# Reading a minibinder's interface with 3-ketoacyl-ACP reductase

A methionine at the end of a helix is the landmark of this site on bacterial 3-ketoacyl-ACP reductase. The starting design, a 90-residue minibinder, surrounds it with side chains from its first helix and two strands.

Target sequence: MGNRGQVNYSAAKAGIIGATKALAIELAKRKITVNCIAPGLIDTGMIEMEESALKEAMSMIPMKRMGQAEEVAGLASYLMSDIAGYVTRQVISINGGVMTLTY

Starting binder: DAEARRRLQEFLARQIRELLRALRREPPPPVGTYREDDTGPPLDGADRFMIVAWRVSPDGRPEFTVIRAEDPRELAEARRRFRRLLAEAQ

This is the structural model for those sequences.
């Protein structure tokens, strides 16, 4: 067993994604969609990071910038709309091109 | 309509910003913390969502679950089922 932080992280992450996918299947016939958004580094409008940590994080982002909360909100708003009615059971990264693990 | 959608997007951006700030504070919230706040500006058709916040790595990146239902009772039931599924995964 890893340290407590690693155990909690693994269980919690698997639970959210698993719960999202299971619920999406359960509710698909009722025209209910269930999706997960996984944002990357997002600018919150406050200076909260050390410059060196920020530079390192930025170097890992192909788009070379932080995302904005409005960009994440736009994706969420789309997923809540009627035109997104065929999108369900998805885990959608919005992260400027950062490599992610497949789930 | 366009005005209602704009108000929803502004509300969502505010909620997302607040959540991300909370996840970066010291001490950060525990892994598995989530919010059930779905009170936003009304839309025709009563679209709703649930924001779930998690720490994915040491830098605390969250994941959001979005549930869309046209009927508030169905949304409330979906939220209860989601919470139950999360509890079973613990």
């Amino acid at each position: 067993m890893g340290n407590r932080g690693q155990v909690n992280y693994s269980a919690a992450k698997a639970g959210i994604i698993g719960a999202t996918k299971a619920l999406a299947i359960e509710l698909a016939k009722r025209k209910i969609t269930v999706n997960c958004i996984a944002p990357g580094l997002i600018d919150t409008g406050m200076i909260e990071m050390e410059e060196s940590a920020l530079k390192e994080a930025m170097s890992m982002i192909p788009m070379k910038r932080m995302g904005q909360a409005e960009e994440v909100a736009g994706l969420a708003s789309y997923l809540m709309s009627d035109i997104a009615g065929y999108v369900t059971r998805q885990v959608i990264s919005i992260n400027g091109g950062v490599m992610t693990l497949t789930y | 309509d366009a005005e209602a959608r704009r108000r929803l997007q502004e509300f969502l951006a505010r909620q997302i910003r607040e959540l991300l700030r909370a996840l970066r504070r010291e001490p950060p919230p525990p892994v598995g913390t989530y919010r059930e706040d779905d009170t936003g500006p009304p839309l025709d058709g009563a679209d709703r969502f649930m924001i779930v916040a998690w720490r994915v790595s040491p830098d605390g990146r969250p994941e959001f679950t979005v549930i869309r239902a046209e009927d508030p009772r169905e949304l409330a039931e979906a939220r209860r089922r989601f919470r139950r599924l999360l509890a079973e995964a613990q």

All structures and binding outcomes here are computed predictions, with no experimental measurements behind them. Each mutant is made from, and compared with, the best design so far, called the incumbent. Changes are always in the binder.

## The second helix and the paired strand

How should p.Phe82Glu + p.Leu85Lys rank against the incumbent? Both original residues lie in the second helix, against target Ala19 and Leu23.

Prediction: Below it. Both new residues keep target Leu23 but lose Ala19, while Lys85 reaches target Ala22 and forms a salt bridge with Glu26. The new charge pair probably cannot repay the loss of nonpolar cover.

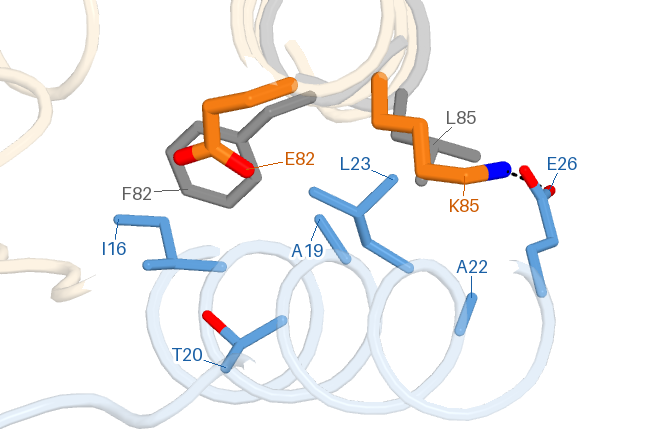
The p.Phe82Glu + p.Leu85Lys changes near target Ala19, Leu23 and Glu26, with old side chains gray, new ones orange and target residues blue. These views use one predicted model apiece and draw its polar contacts as dashes; the description keeps to bonds found in a majority of the models.

What would you expect from p.Arg55Pro + p.Arg68Ile + p.Ala89Met? Arg55, in the second strand, has no steady partner, and helical Ala89 grazes target Ala11 and Gly15. Arg68, in the third strand, pairs with the backbone of target Thr33, hydrogen-bonds to the Met80 and Ser81 backbones and forms a salt bridge with Asp82.

Prediction: Expect much weaker binding. Ile68 keeps the strand pairing and touches target Met80 but loses the other polar links. Met89 meets target Gly15, Gly18 and Ala19. Losing the arginine and putting proline in a strand are both plausible causes.

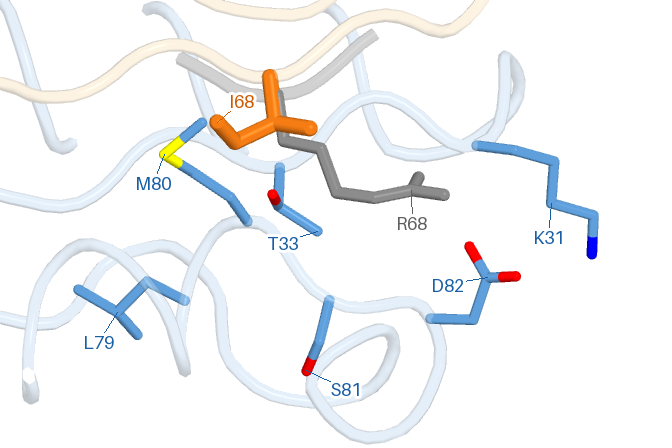
The p.Arg68Ile change beside target Thr33, Met80, Ser81 and Asp82.

What does p.Leu8Val + p.Arg48Tyr + p.Arg68Ile do to the interaction? Leu8, in the first helix, rests on target Met80, loop residue Arg48 has no steady partner, and Arg68 holds the network just described.

Prediction: It loosens the interaction greatly. The mutant cannot be placed reliably on the target, so its contacts are unknown. Suspicion falls again on p.Arg68Ile, although that change is never tested alone.

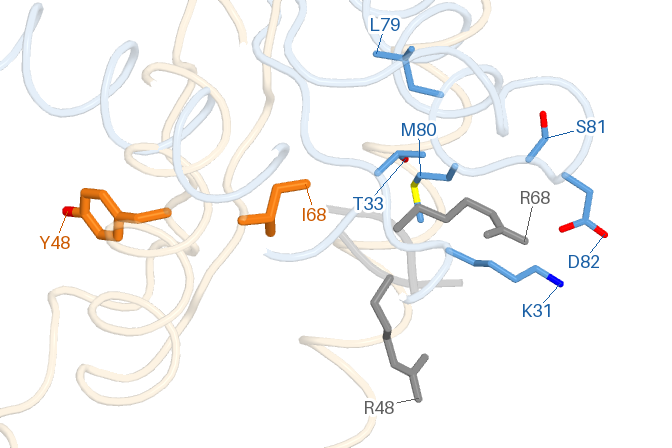
The p.Arg48Tyr + p.Arg68Ile changes, overlaid on the earlier design's pose, near target Met80, Ser81 and Asp82.

Is p.Pro58Ala + p.Glu63Leu going to bind the target worse? Loop residue Pro58 makes no lasting contact, while third-strand Glu63 forms a salt bridge with target Lys13 and touches Cys36.

Prediction: No, better, and it becomes the incumbent. Leu63 nestles among target Ile16, Ile17, Cys36 and Ala38, Ala58 stays unengaged, and binder Arg48 gains a salt bridge to target Asp82. The largely nonpolar pocket seems to suit leucine, though the two changes are not separated.

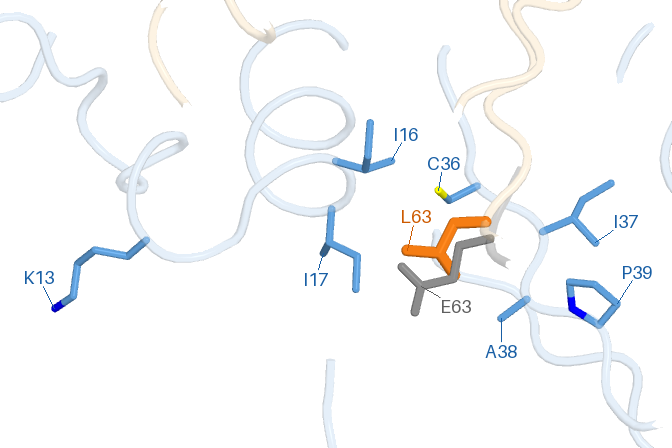
The p.Glu63Leu change among target Lys13, Ile16, Ile17, Cys36 and Ala38.

## The first helix and the interface rim

Is p.Ala13Met a gain or a loss for binding? Ala13, in the first helix, sits against target Glu70.

Prediction: Seemingly a loss. Met13 touches target Ala69 as well as Glu70, so the contacts alone do not explain it. A long side chain may fit poorly between closely spaced helices.

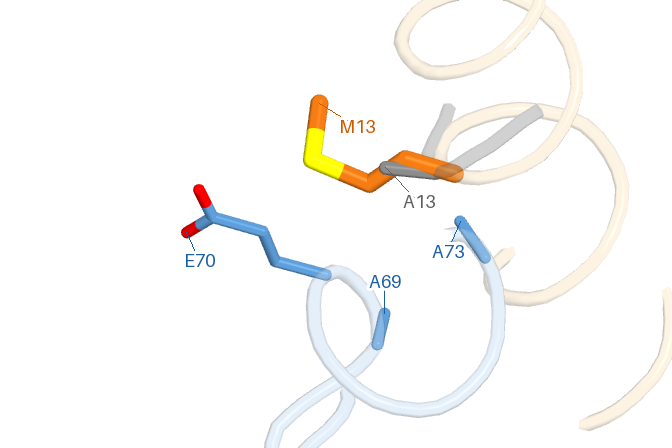
The p.Ala13Met change facing target Ala69, Glu70 and Ala73.

What does p.Ala69Met do to affinity? The binder's Ala69, in the loop after the third strand, touches target Ile32.

Prediction: It leaves affinity about unchanged, and the incumbent stays. Methionine meets the same isoleucine, so the extra bulk apparently offers little, despite some added contacts elsewhere.

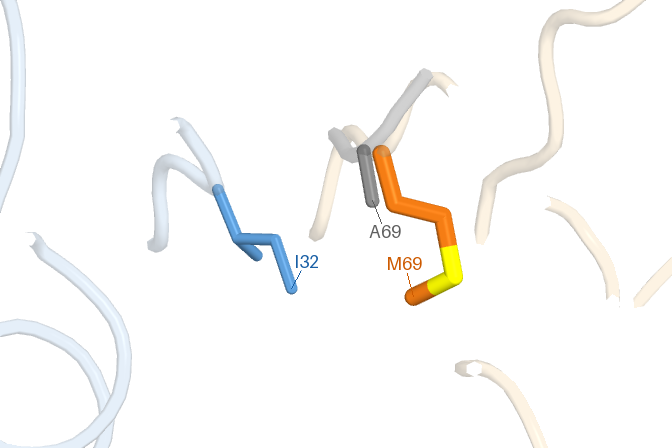
The p.Ala69Met change next to target Ile32.

Where should p.Leu20Gln + p.Glu74Asp rank against the incumbent? Leu20, in the first helix, covers target Ile42 and Thr44. Glu74, in the second, forms a salt bridge with target Arg30 and touches Ile32.

Prediction: Below it. Asp74 preserves both interactions, whereas Gln20 only brushes leucine's partners. Lost hydrophobic packing at position 20 is the likelier cause.

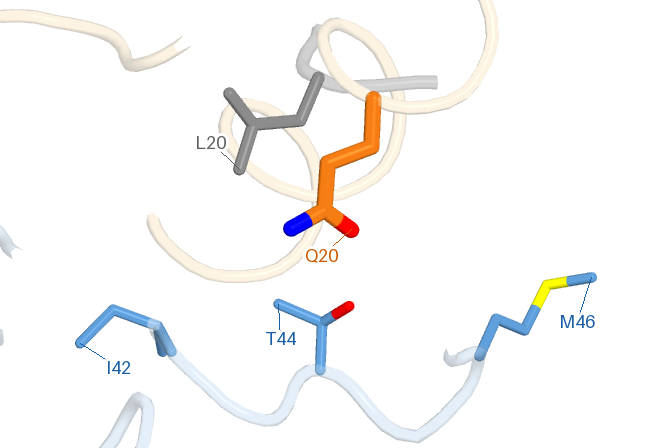
The p.Leu20Gln change near target Ile42, Thr44 and Met46, with the old binder overlaid on the new pose.

What would you expect if p.Arg5Gln + p.Arg48Ala were applied? In the incumbent, first-helix Arg5 has no steady partner. Arg48 lies against target Met80, hydrogen-bonds to its backbone and pairs with Asp82.

Prediction: Expect roughly unchanged binding, so neither change is kept. Ala48 gives up those contacts, while Gln5 hydrogen-bonds to target Ser77. Either the effects cancel or Arg48 contributes little.

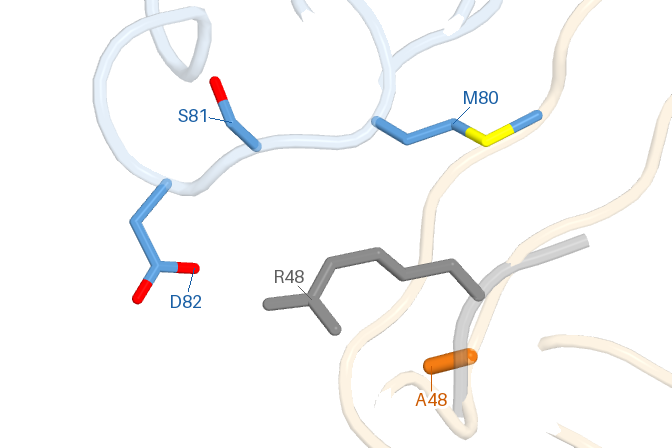
The p.Arg48Ala change beside target Met80, Ser81 and Asp82.

What does p.Arg5Lys + p.Leu12Glu + p.Ala78Phe do to the interaction? Arg5 is unengaged, first-helix Leu12 fits against target Ala73, Ala76, Ser77 and Met80, and second-helix Ala78 skims target Leu23 and Leu27.

Prediction: It loosens the interaction greatly. Glu12 retains only target Ser77, now with a hydrogen bond, and binder Gln9 and Arg24 also lose contacts. Lys5 stays free and Phe78 reaches target Leu27. A carboxylate on a mostly nonpolar surface is probably the main cost.

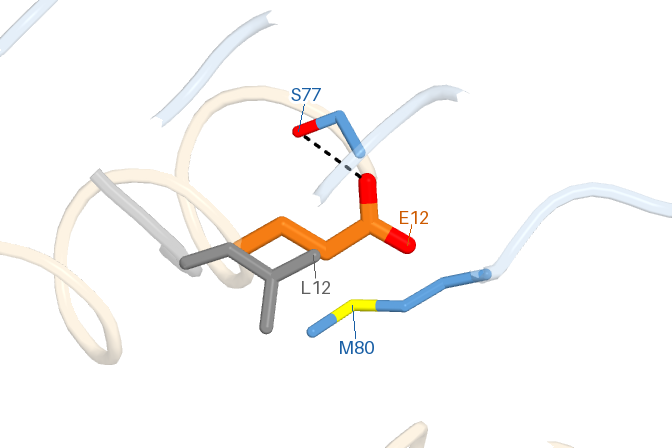
The p.Leu12Glu change near target Ser77 and Met80, with the old binder overlaid on the new pose.

## The loops and neighboring surfaces

Is p.Asp37Ile going to bind worse? Asp37 sits in a binder loop with no stable target contact.

Prediction: No, better, and it becomes the incumbent. The new isoleucine has no steady partner either, although nearby binder Thr39 now touches target Met80. The benefit may be indirect, through the shape of the loop.

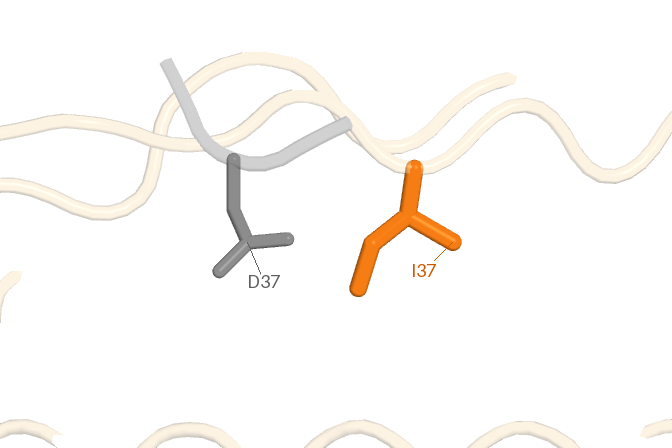
The p.Asp37Ile change, with the old binder overlaid on the new pose and no target residue close enough to draw.

Would you call p.Gln9Glu + p.Pro28Arg + p.Pro42Ala a gain or a loss? Gln9, in the first helix, leans on target Ser77, and neither loop proline has a steady partner.

Prediction: Seemingly neither, and the incumbent stays. Glu9 adds a hydrogen bond to target Ser77, while both loop positions remain unengaged. That bond may do little more than replace one to water.

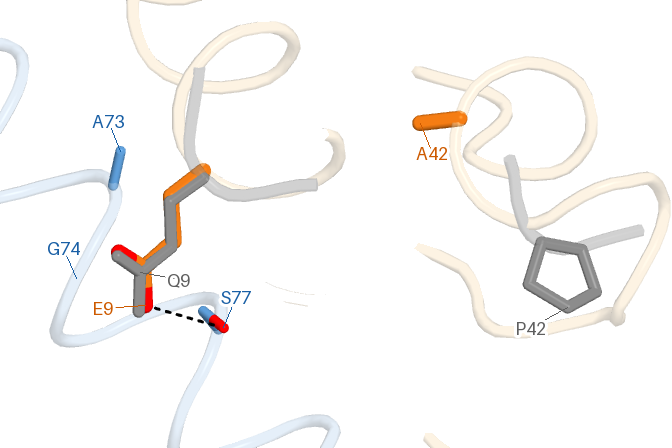
The p.Gln9Glu + p.Pro42Ala changes, shown with target Ala73, Gly74 and Ser77.

How does p.Ala89Leu affect affinity? Ala89, at the end of the second helix, now rests on target Gly15.

Prediction: It leaves affinity about the same and is not kept. Leu89 adds target Ile16, but binder Leu85 loses target Leu23, plausibly an even trade.

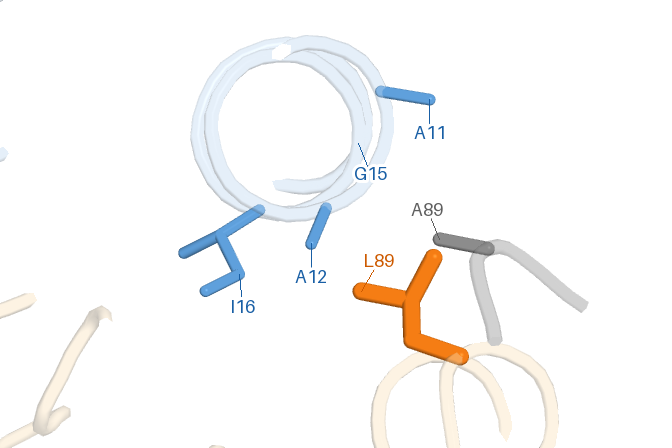
The p.Ala89Leu change near target Gly15 and Ile16.

## The binder's sheet and its surroundings

How should p.Ile51Leu rank against the incumbent? Ile51, in the second strand, has no consistent target contact.

Prediction: Level with it, so the incumbent stays. Leu51 has none either, and its similar size and chemistry probably disturb little.

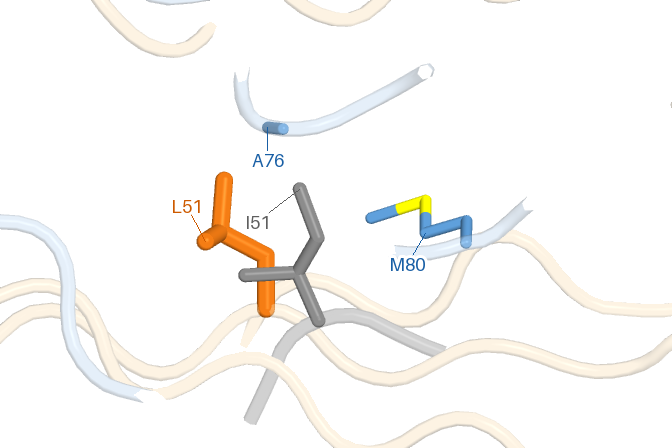
The p.Ile51Leu change near target Ala76 and Met80.

What would you expect from p.Gln9Glu + p.Pro42Ala + p.Pro62Val? Gln9 touches target Ser77, Pro42 is unengaged, and third-strand Pro62 just grazes target Pro39.

Prediction: Expect stronger binding, probably, and all three changes are carried forward. Glu9 hydrogen-bonds to target Ser77, Ala42 stays free, and Val62 lightly brushes target Ile37, Ala38 and Pro39. Farther away, binder Gly32 pairs with the backbone of target Val7, and binder Pro30 and Tyr34 meet target Gln6 and Arg4, although binder Arg24, Thr39 and Leu63 give up contacts.

The first two changes make no net difference when combined with p.Pro28Arg, which points to p.Pro62Val without isolating it. Valine suits strands better than proline and may help settle the sheet.

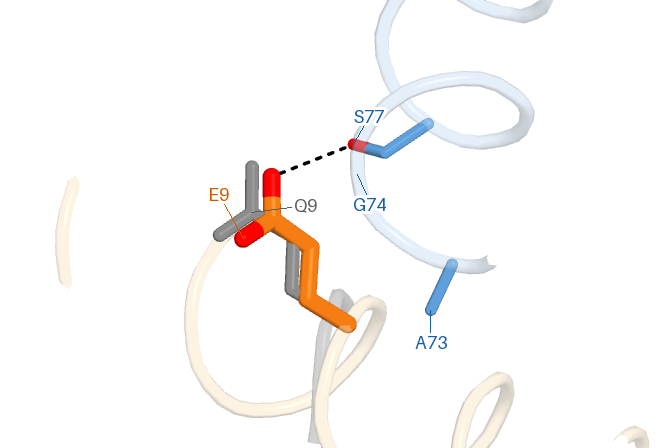
The p.Gln9Glu change beside target Ala73, Gly74 and Ser77.

What does p.Val56Leu + p.Phe64Trp + p.Phe82Leu do to the interaction? Loop residue Val56 touches target Lys13, and Phe82 touches target Leu23. Third-strand Phe64 pairs with the backbone of target Ile37 and lies against Pro39.

Prediction: It loosens the interaction. Both leucines keep the old partners. Trp64 keeps the backbone bond but shifts its packing from target Pro39 to Ile37, and binder Pro30, Gly32 and Tyr34 lose their newly gained contacts. The larger ring may be responsible, but this mutant alone cannot show it.

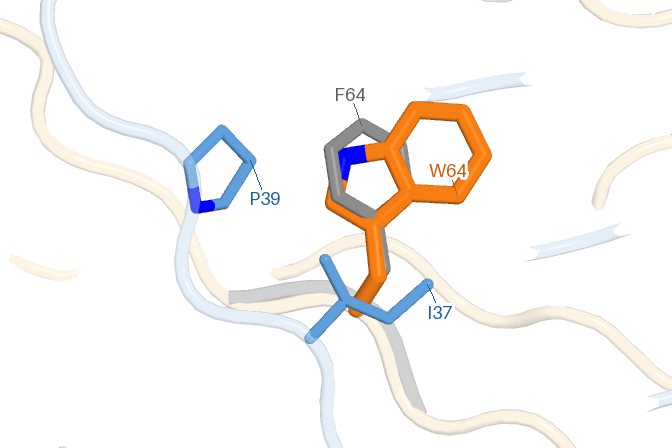
The p.Phe64Trp change beside target Ile37 and Pro39.

Is p.Phe64Trp alone going to bind worse? Phe64 again starts paired with target Ile37 and resting on Pro39.

Prediction: Yes, worse. Trp64 again trades target Pro39 for Ile37, and the same contacts near the target's N terminus disappear. This change is enough to cause a predicted loss, probably because the indole is too bulky to sit as phenylalanine does.

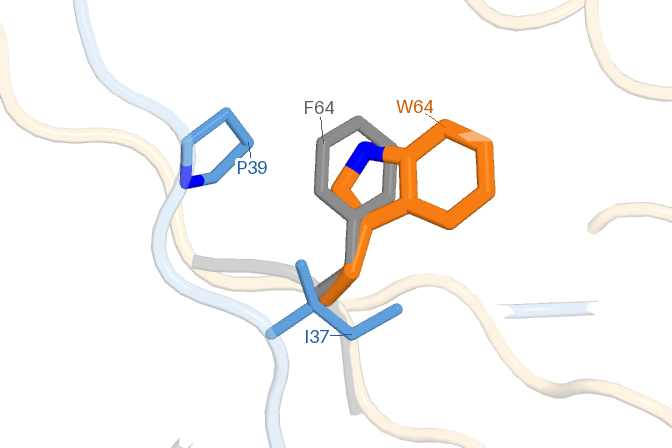
The single p.Phe64Trp change with target Ile37 and Pro39.

## The whole interface

The best design carries p.Gln9Glu + p.Asp37Ile + p.Pro42Ala + p.Pro58Ala + p.Pro62Val + p.Glu63Leu. It is predicted to bind far better than the start, with a confidently modelled interface.

Final binder: DAEARRRLEEFLARQIRELLRALRREPPPPVGTYREIDTGPALDGADRFMIVAWRVSADGRVLFTVIRAEDPRELAEARRRFRRLLAEAQ

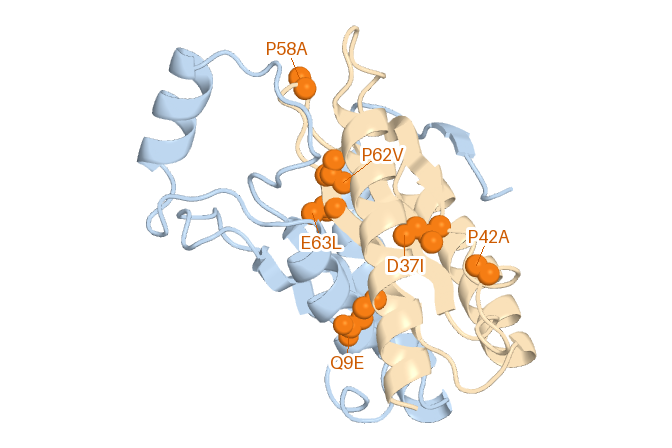
The final complex, with the target pale blue, the binder pale orange and side chains that differ from the start as orange spheres.

The predictions favor a binder strand whose positions 64, 66 and 68 pair with the backbone of target Ile37, Asn35 and Thr33. Phenylalanine is preferred to tryptophan at 64. Combined changes suggest leucine at 63 for the nonpolar pocket, valine at 62, and arginine at 68 to reach target Met80, Ser81 and Asp82. Isoleucine is favored over aspartate at binder position 37, apparently indirectly, and the best model also pairs the first strand with the target's N-terminal segment.

On the binder's helices, the predictions favor a small residue at 13 and, judging from combined changes, leucines at 12 and 20 and nonpolar side chains at 82 and 85. They argue against extra bulk at 13 or 64, and against trading hydrophobic contacts for polar or charged ones, even when a new hydrogen bond or salt bridge forms.